# Binder design against a Paenibacillus peptide maturation system acyl carrier-related protein

Target sequence: MDLDQVREEINEIVFDVMGMDKNKLKDENYFYEDLLGEAMQFSPRDLLVLFVHIEERLQIQIPEADILNGCFNSLDRIHSTVCRIIQEKRIKELV

Starting binder: MLRGLSEEERRRVRRERILFLQWVRAVFERKGLPVDDIPPPEPPSDEELEAHLREILERAAEEDPEAADLLRSYEEFEELVEQ

A model of the two together, with the target as the first chain:
């Protein structure tokens, strides 16, 4: 799965979980916004459900260190972290 | 409650609590409240992490209505984990 496909899958998960307008998910003005901020207003429950769905649908486990470092602070951080994890997994499979 | 969970389920619950802790930190940072005054032991047990998170939220809830809302959200999270 290439990175463009991973990014689209993440956006599909966010749409499925949150009902957020797909046009807003692709809008760079929202991509960097704090998920708990006034523009995005994710609740605690929203983040938990999103976390679970990301791990299930992409078949990954997000390390606790990444969560502590704020990987769920914004869509940008989520995309960066998930893409890194998937790339690392693909590299391990080639070796 | 955690006694009946597999090791994989326990790891998942631990990561969910860490997500909730990061969430609390983000809210506190936005309001200008200190987050890392009393960090959890490293590496904390699951019980220590839960107790630390609950303690931080209870202290904050006494001074900030938004933290009281977060405490209620944490109580909902714990109900989900126990199911």
């Amino acid at each position: 799965m290439d990175l463009d496909q991973v990014r689209e899958e993440i956006n599909e998960i966010v749409f499925d979980v949150m009902g957020m307008d797909k046009n807003k998910l692709k809008d760079e003005n929202y991509f960097y916004e704090d998920l708990l901020g006034e523009a995005m207003q994710f609740s605690p429950r929203d983040l938990l459900v999103l976390f679970v769905h990301i791990e299930e649908r992409l078949q990954i486990q997000i390390p606790e260190a990444d969560i502590l470092n704020g990987c769920f602070n914004s869509l940008d951080r989520i995309h960066s972290t998930v893409c890194r994890i998937i790339q690392e997994k693909r590299i391990k499979e080639l070796v | 409650m955690l006694r009946g969970l597999s090791e994989e389920e326990r790891r998942r619950v631990r990561r969910e609590r860490i997500l909730f802790l990061q969430w609390v930190r983000a809210v506190f940072e936005r309001k200008g409240l200190p987050v890392d005054d009393i960090p959890p032991p490293e590496p904390p047990s699951d019980e220590e992490l839960e107790a630390h998170l609950r303690e931080i939220l209870e202290r904050a809830a006494e001074e900030d209505p938004e933290a009281a809302d977060l405490l209620r959200s944490y109580e909902e999270f714990e109900e989900l984990v126990e199911q």

All structures and binding outcomes here come from computation, and none has been measured.

## Tryptophan in place of Arg15, aspartate in place of Ser73

How do these replacements in the binder's first and third helices compare with the starting design, our current lead?

Prediction: The candidate comes out behind, with no reliable placement on the target. Arg15 forms a salt bridge with target Glu55, packs against Gln61 and hydrogen-bonds to the Ile62 backbone, while Ser73 only grazes target Pro44. Losing arginine's positive charge is a plausible cause.

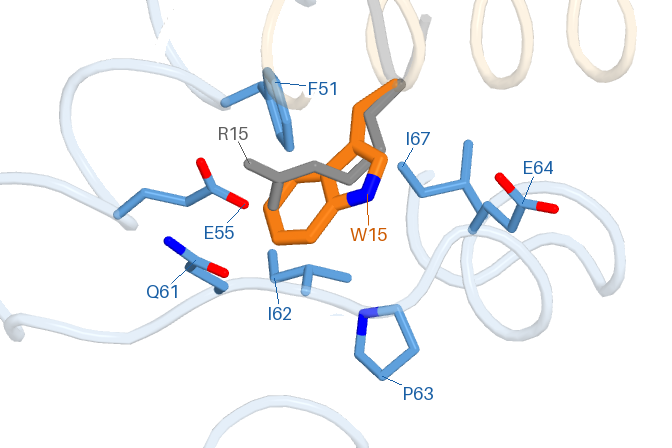
Tryptophan in place of Arg15, overlaid on the earlier pose near target Glu55 and Gln61, with the old side chain gray, the new orange and target residues blue. Here and below, any dashes link polar atoms that lie close in one sampled model; the description keeps to bonds found in a majority of the models.

## Glutamine in place of Arg15, glutamine in place of Glu76

Can neutral amides stand in for two charged binder residues?

Prediction: They are predicted to impair binding, and the docking becomes uncertain. Glutamine can hydrogen-bond, but it cannot reproduce the salt bridges from Arg15 to target Glu55 or from Glu76 to target Arg45. Either loss could matter.

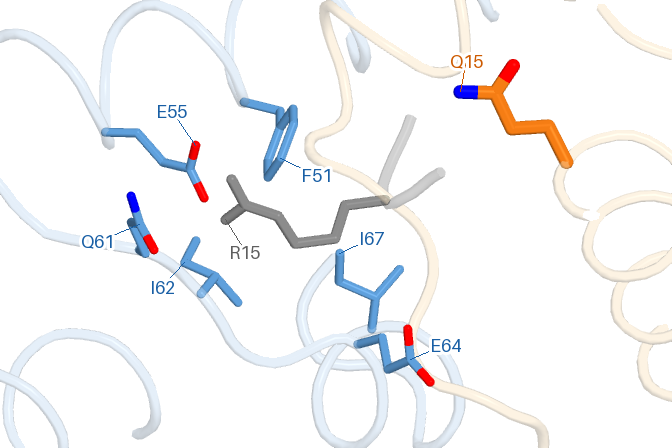
Glutamine in place of Arg15, overlaid on the earlier pose near target Glu55 and Ile62.

## Phenylalanine in place of Arg25, glutamine in place of Val27

What happens when the binder's first helix trades a charge for a ring and a nonpolar group for an amide?

Prediction: This candidate comes out far behind, without a dependable pose. Arg25 only brushes target Leu68 and Val27 has no lasting target contact, so the contacts do not explain the drop.

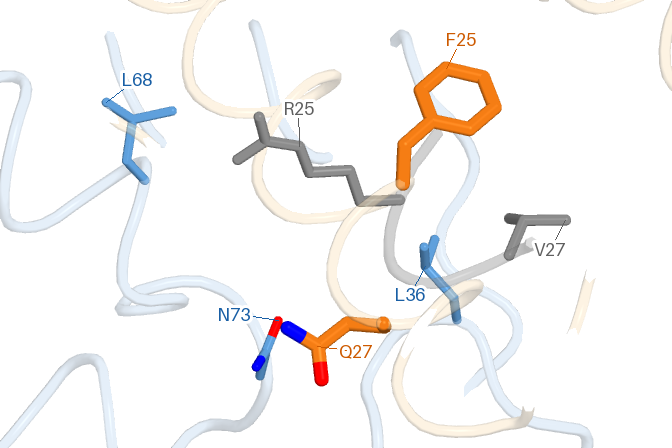
Phenylalanine in place of Arg25 and glutamine in place of Val27, overlaid on the earlier pose with target Leu36, Leu68 and Asn73.

## Leucine in place of Arg25, leucine in place of Ala26

How does the same helix respond to adjacent leucines?

Prediction: The pair is predicted to impair binding, leaving the binder's position unresolved. Arg25 and Ala26 make only glancing contact with target Leu68 and Leu36, respectively. Adding hydrophobic groups near these leucines brings no evident benefit.

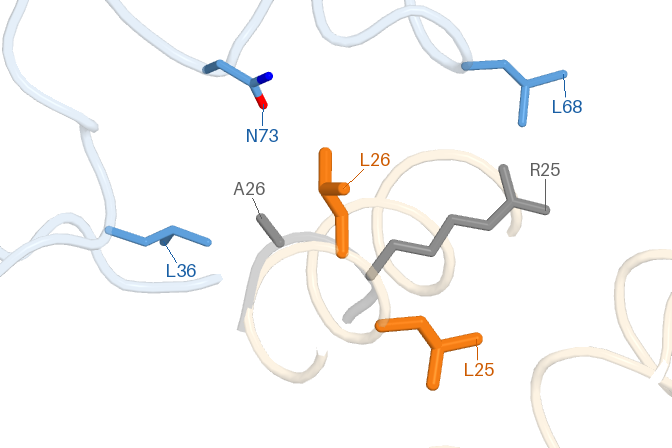
Leucines in place of Arg25 and Ala26, overlaid on the earlier pose with target Leu36 and Leu68.

## Tyrosine in place of Phe20, isoleucine in place of Leu80

What do two conservative replacements, in the binder's first and third helices, do?

Prediction: The candidate comes out behind, and no trustworthy complex emerges. Phe20 rests against target Pro44, whereas Leu80 has no persistent target contact. Tyrosine's hydroxyl may suit that nonpolar spot poorly, though its effect is not isolated.

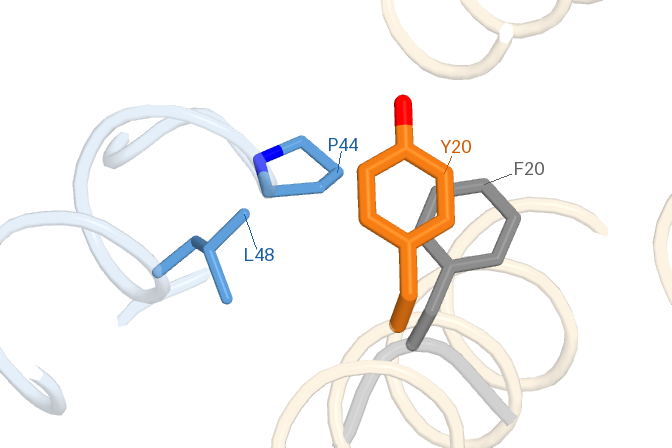
Tyrosine in place of Phe20, with target Pro44 and Leu48.

## Methionine in place of Leu19, valine in place of Ser73

How do a flexible side chain in the first helix and a branched one in the third fare?

Prediction: The candidate comes out about level, and the current lead stays. Leu19 packs against target Leu47, Ile67 and Phe72; methionine keeps the latter two and exchanges Leu47 for Phe51. Val73 skims target Arg45 instead of Pro44. Similar hydrophobic bulk seems acceptable at position 19.

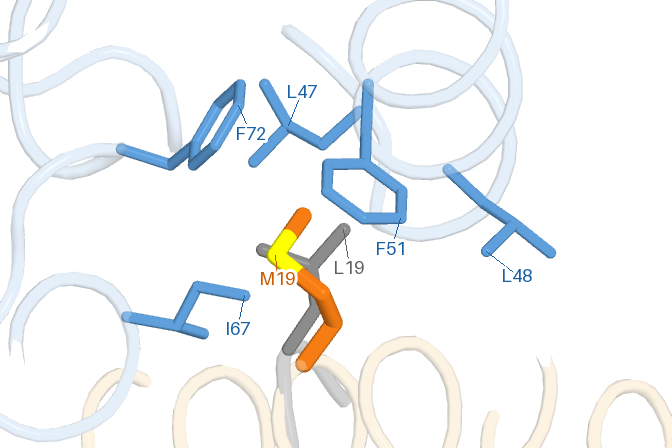
Methionine in place of Leu19, among target Leu47, Phe51, Ile67 and Phe72.

## Leucine in place of Ile18, glutamate in place of Asp36

What follows from moving a side-chain branch in the first helix and lengthening an acid in a binder loop?

Prediction: These replacements are predicted to improve binding, and both carry forward in the new current lead. Ile18 packs against target Glu64, Ile67 and Leu68; leucine keeps Glu64 and Leu68. Neither acid at binder position 36 steadily touches the target.

The pose also shifts, and binder Arg15 now packs against target Phe51 and Ile67. The gain may reflect this reseating, but neither replacement can be credited alone.

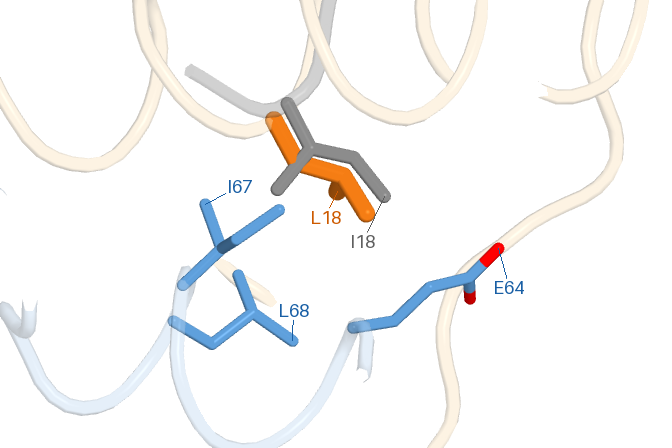
Leucine in place of Ile18, with target Glu64, Ile67 and Leu68.

## Tyrosine in place of Arg14, leucine in place of Trp23

What if the first helix gains one aromatic residue and gives up another?

Prediction: The result falls far behind the current lead. Tyr14 packs against target Glu64 but lacks arginine's salt bridge to it. Leu23 keeps target Pro44 and Leu47 while losing tryptophan's contacts with Leu36 and Leu48. Binder Arg12 and Ser73 also lose packing, so the cost may be shared.

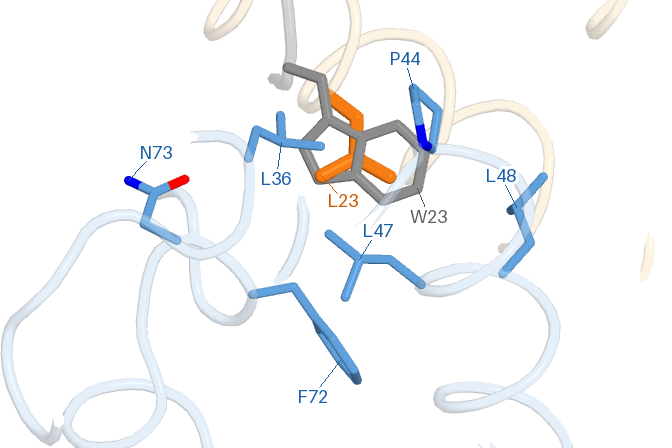
Leucine in place of Trp23, with target Leu36, Pro44, Leu47 and Leu48.

## Lysine in place of Arg12, histidine in place of Arg15

Can other basic residues do the work of these first-helix arginines?

Prediction: They are predicted to impair binding severely. The pose moves, and the salt bridges from Arg12 to target Glu56 and from Arg15 to target Glu55 disappear. Lys12 only grazes target Leu36, and His15 has no stable contact. Shorter and mostly uncharged, histidine probably cannot supply arginine's combination of charge and packing.

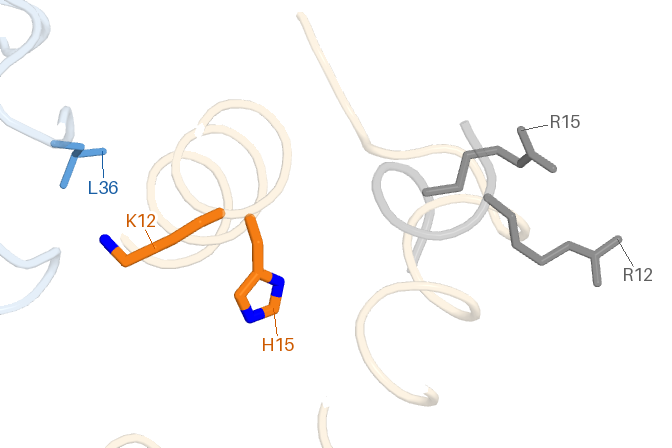
Lysine in place of Arg12 and histidine in place of Arg15, with target Leu36 and the old binder overlaid on the new pose.

## Alanine in place of Leu19, isoleucine in place of Ala26

What comes of shrinking one first-helix side chain and enlarging another?

Prediction: The candidate comes out far behind and cannot be placed with confidence. Leu19 packs against target Phe51, Ile67 and Phe72, while Ala26 just touches target Asp34. Unlike methionine, alanine would probably leave that hydrophobic patch unfilled, although Ile26 may also contribute.

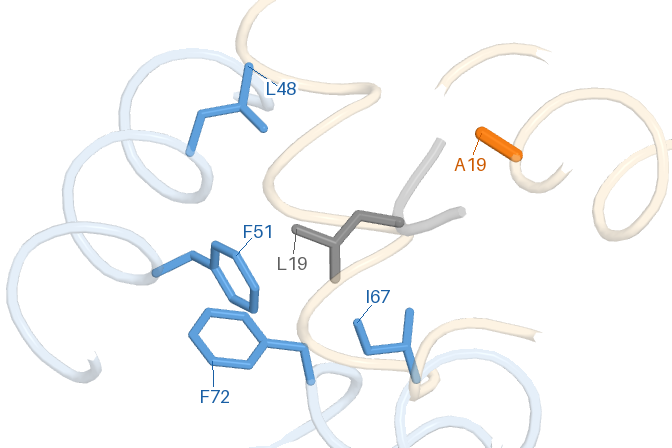
Alanine in place of Leu19, overlaid on the earlier pose near target Phe51, Ile67 and Phe72.

## Histidine in place of Arg14, alanine in place of Leu18

How do shorter side chains on neighboring turns of the first helix perform?

Prediction: A large loss of binding is predicted, with no settled pose. Arg14 pairs with target Glu64, and Leu18 packs against that residue and Leu68. Together, the replacements likely weaken both the charged and the nonpolar hold on this target helix.

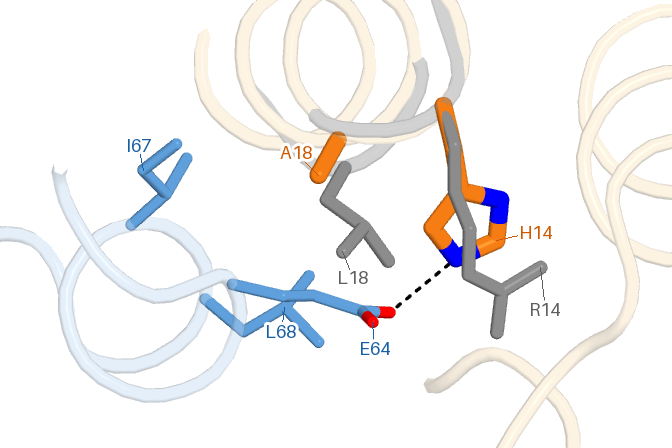
Histidine in place of Arg14 and alanine in place of Leu18, with target Glu64, Ile67 and Leu68.

## Tyrosine in place of Trp23, glycine in place of Leu70

What do a smaller ring in the first helix and a glycine in the third bring?

Prediction: They put the candidate far behind, its placement in doubt. Trp23 covers target Leu36, Pro44, Leu47 and Leu48, and Leu70 also meets Pro44. Tyrosine brings a hydroxyl to this nonpolar surface, while glycine removes a packing side chain and may loosen its helix.

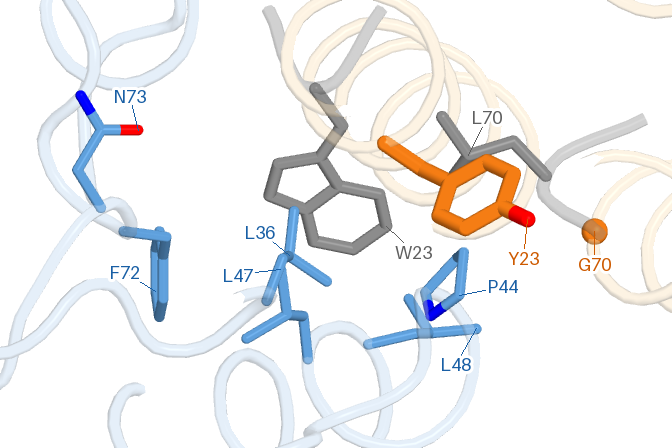
Tyrosine in place of Trp23 and glycine in place of Leu70, with target Leu36, Pro44, Leu47 and Leu48.

## Glutamate in place of Arg15, tryptophan in place of Glu16

How does a charge reversal beside a bulky ring affect the first helix?

Prediction: Binding is predicted to be greatly impaired, and no convincing pose is found. Glu15 would face target Glu55 with like charge where arginine forms a salt bridge. Tryptophan may also crowd target Leu48 and Phe51, against which Glu16 packs.

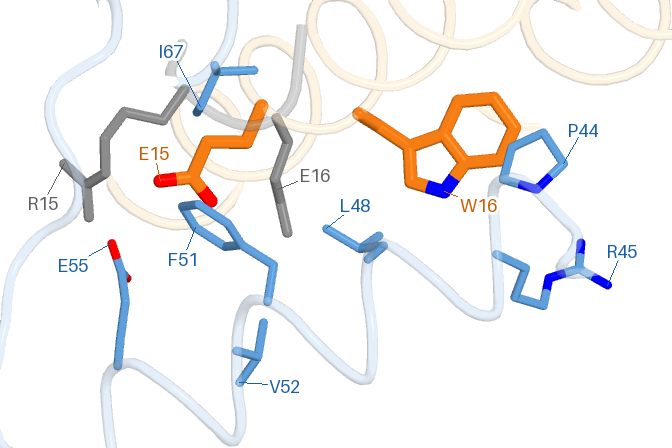
Glutamate in place of Arg15 and tryptophan in place of Glu16, with target Leu48, Phe51 and Glu55.

## Alanine in place of Glu16, tyrosine in place of Phe20

What happens when the first helix sheds an acid and gains a hydroxyl?

Prediction: This one comes out behind. Ala16 keeps target Leu48 but loses Phe51, and the ring at position 20 moves from target Leu48 to Pro44. Binder Arg15 and Trp23 gain hydrogen bonds to the target backbone, but these apparently do not offset the losses, which include Arg12's salt bridge to target Glu56.

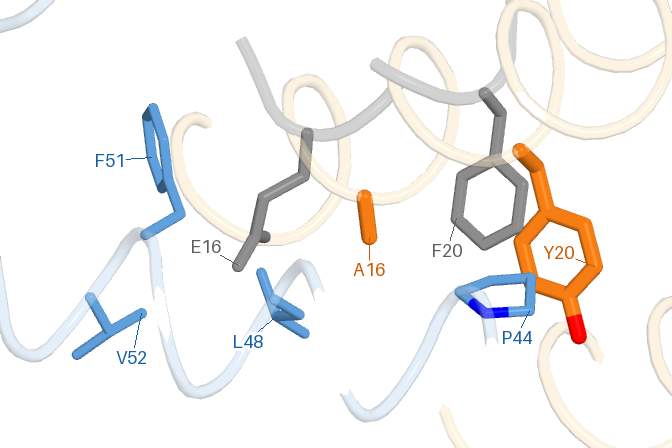
Alanine in place of Glu16 and tyrosine in place of Phe20, with target Pro44, Leu48 and Phe51.

## Phenylalanine in place of Arg12, glutamine in place of Leu70

How do an aromatic residue in the first helix and an amide in the third compare with the current lead?

Prediction: They are predicted to impair binding sharply, leaving the docking unclear. Arg12 packs against target Val52 and pairs with Glu56, a bridge phenylalanine cannot form. Glutamine is probably a poorer partner than leucine for target Pro44.

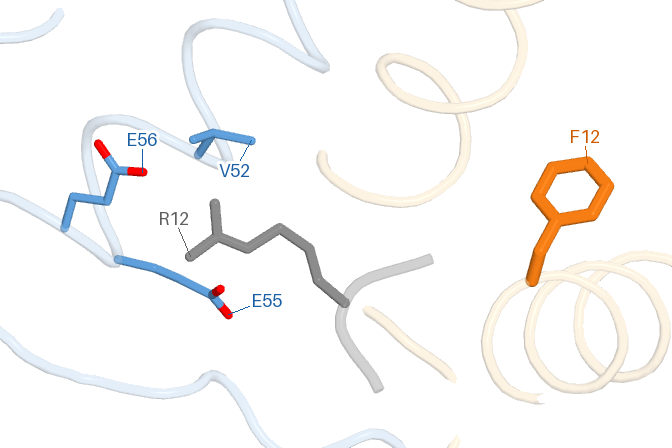
Phenylalanine in place of Arg12, overlaid on the earlier pose near target Val52 and Glu56.

## Isoleucine in place of Trp23, arginine in place of Leu80

What do a smaller hydrophobic residue in the first helix and a positive charge in the third do?

Prediction: The candidate comes out far ahead and becomes the current lead, with both replacements kept. Ile23 retains target Leu36, Pro44 and Leu47, including the Leu36 contact that leucine lacks here. It gives up Leu48, which binder Leu19 now reaches.

Arg80 sits close to target Arg45, where Leu80 has no steady contact. Since like charges repel, a closer fit around Ile23 is the easier inference, though neither replacement is tested alone.

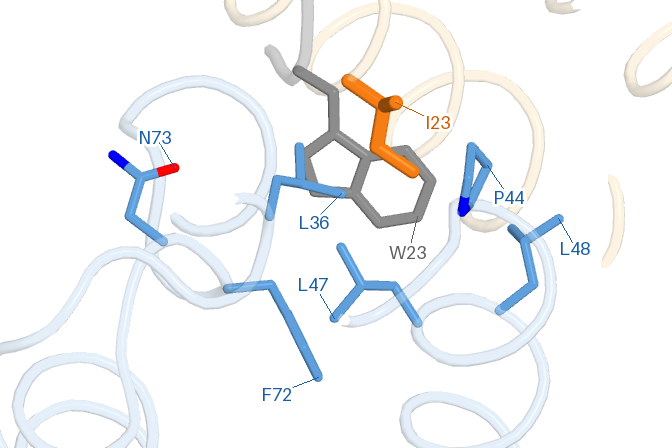
Isoleucine in place of Trp23, with target Leu36, Pro44, Leu47 and Leu48.

## Isoleucine in place of Glu16, tryptophan in place of Ile23

How does the first helix fare with a nonpolar residue at position 16 and its original ring at 23?

Prediction: The candidate comes out far behind. Ile16 packs against target Leu48 and Phe51, as glutamate does. Trp23 regains Leu48, but binder Leu19 loses it and Arg15 loses Phe51. This fits the idea that the large ring hinders nearby packing, although Ile16 may share responsibility.

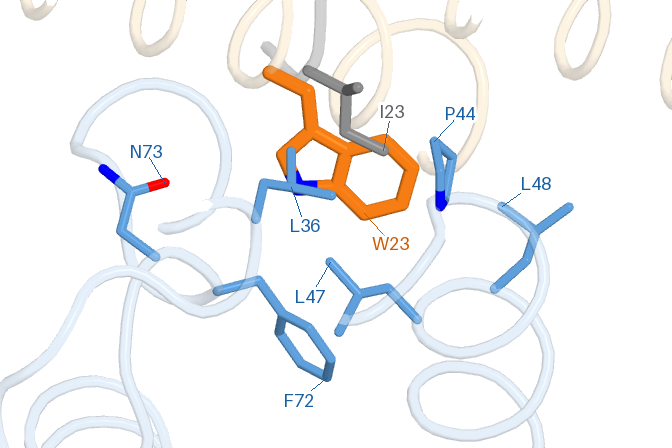
Tryptophan in place of Ile23, with target Leu36, Pro44, Leu47 and Leu48.

## What this target wants from a binder

The best design overall carries Leu18, Ile23, Glu36 and Arg80. It comes out far ahead of the start in the prediction, with a confidently modelled interface.

Final binder: MLRGLSEEERRRVRRERLLFLQIVRAVFERKGLPVEDIPPPEPPSDEELEAHLREILERAAEEDPEAADLLRSYEEFEERVEQ

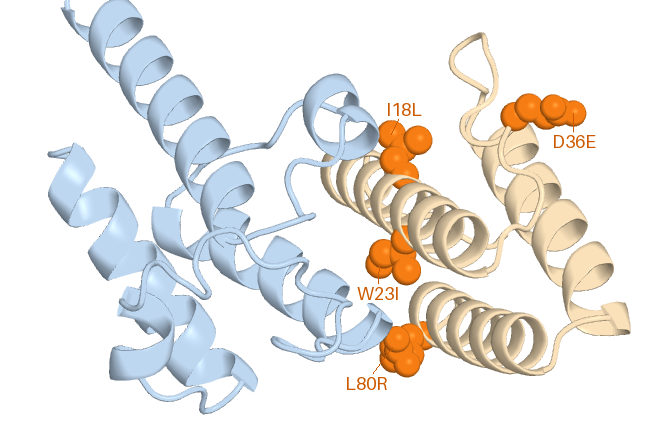
The final complex, with the target pale blue, the binder pale orange and side chains that differ from the start as orange spheres.

The predictions favor a first helix with a hydrophobic face. Binder position 19 suits leucine, or a similar bulk such as methionine, against target Phe51, Ile67 and Phe72. Isoleucine at 23 covers target Leu36, Pro44 and Leu47, and leucine at 18 meets Glu64 and Leu68. Binder Glu16 and Phe20 add packing on target Leu48, and Leu70 supports the contact with Pro44.

Beside this face, the predictions favor arginines at binder positions 14 and 15, paired with target Glu64 and Glu55. Every candidate replacing either of them, or Arg12, falls behind. They also argue against alanine at 18 or 19, tyrosine at 20 or 23, and a polar residue or glycine at 70. Because every replacement comes with a partner, these preferences remain inferences.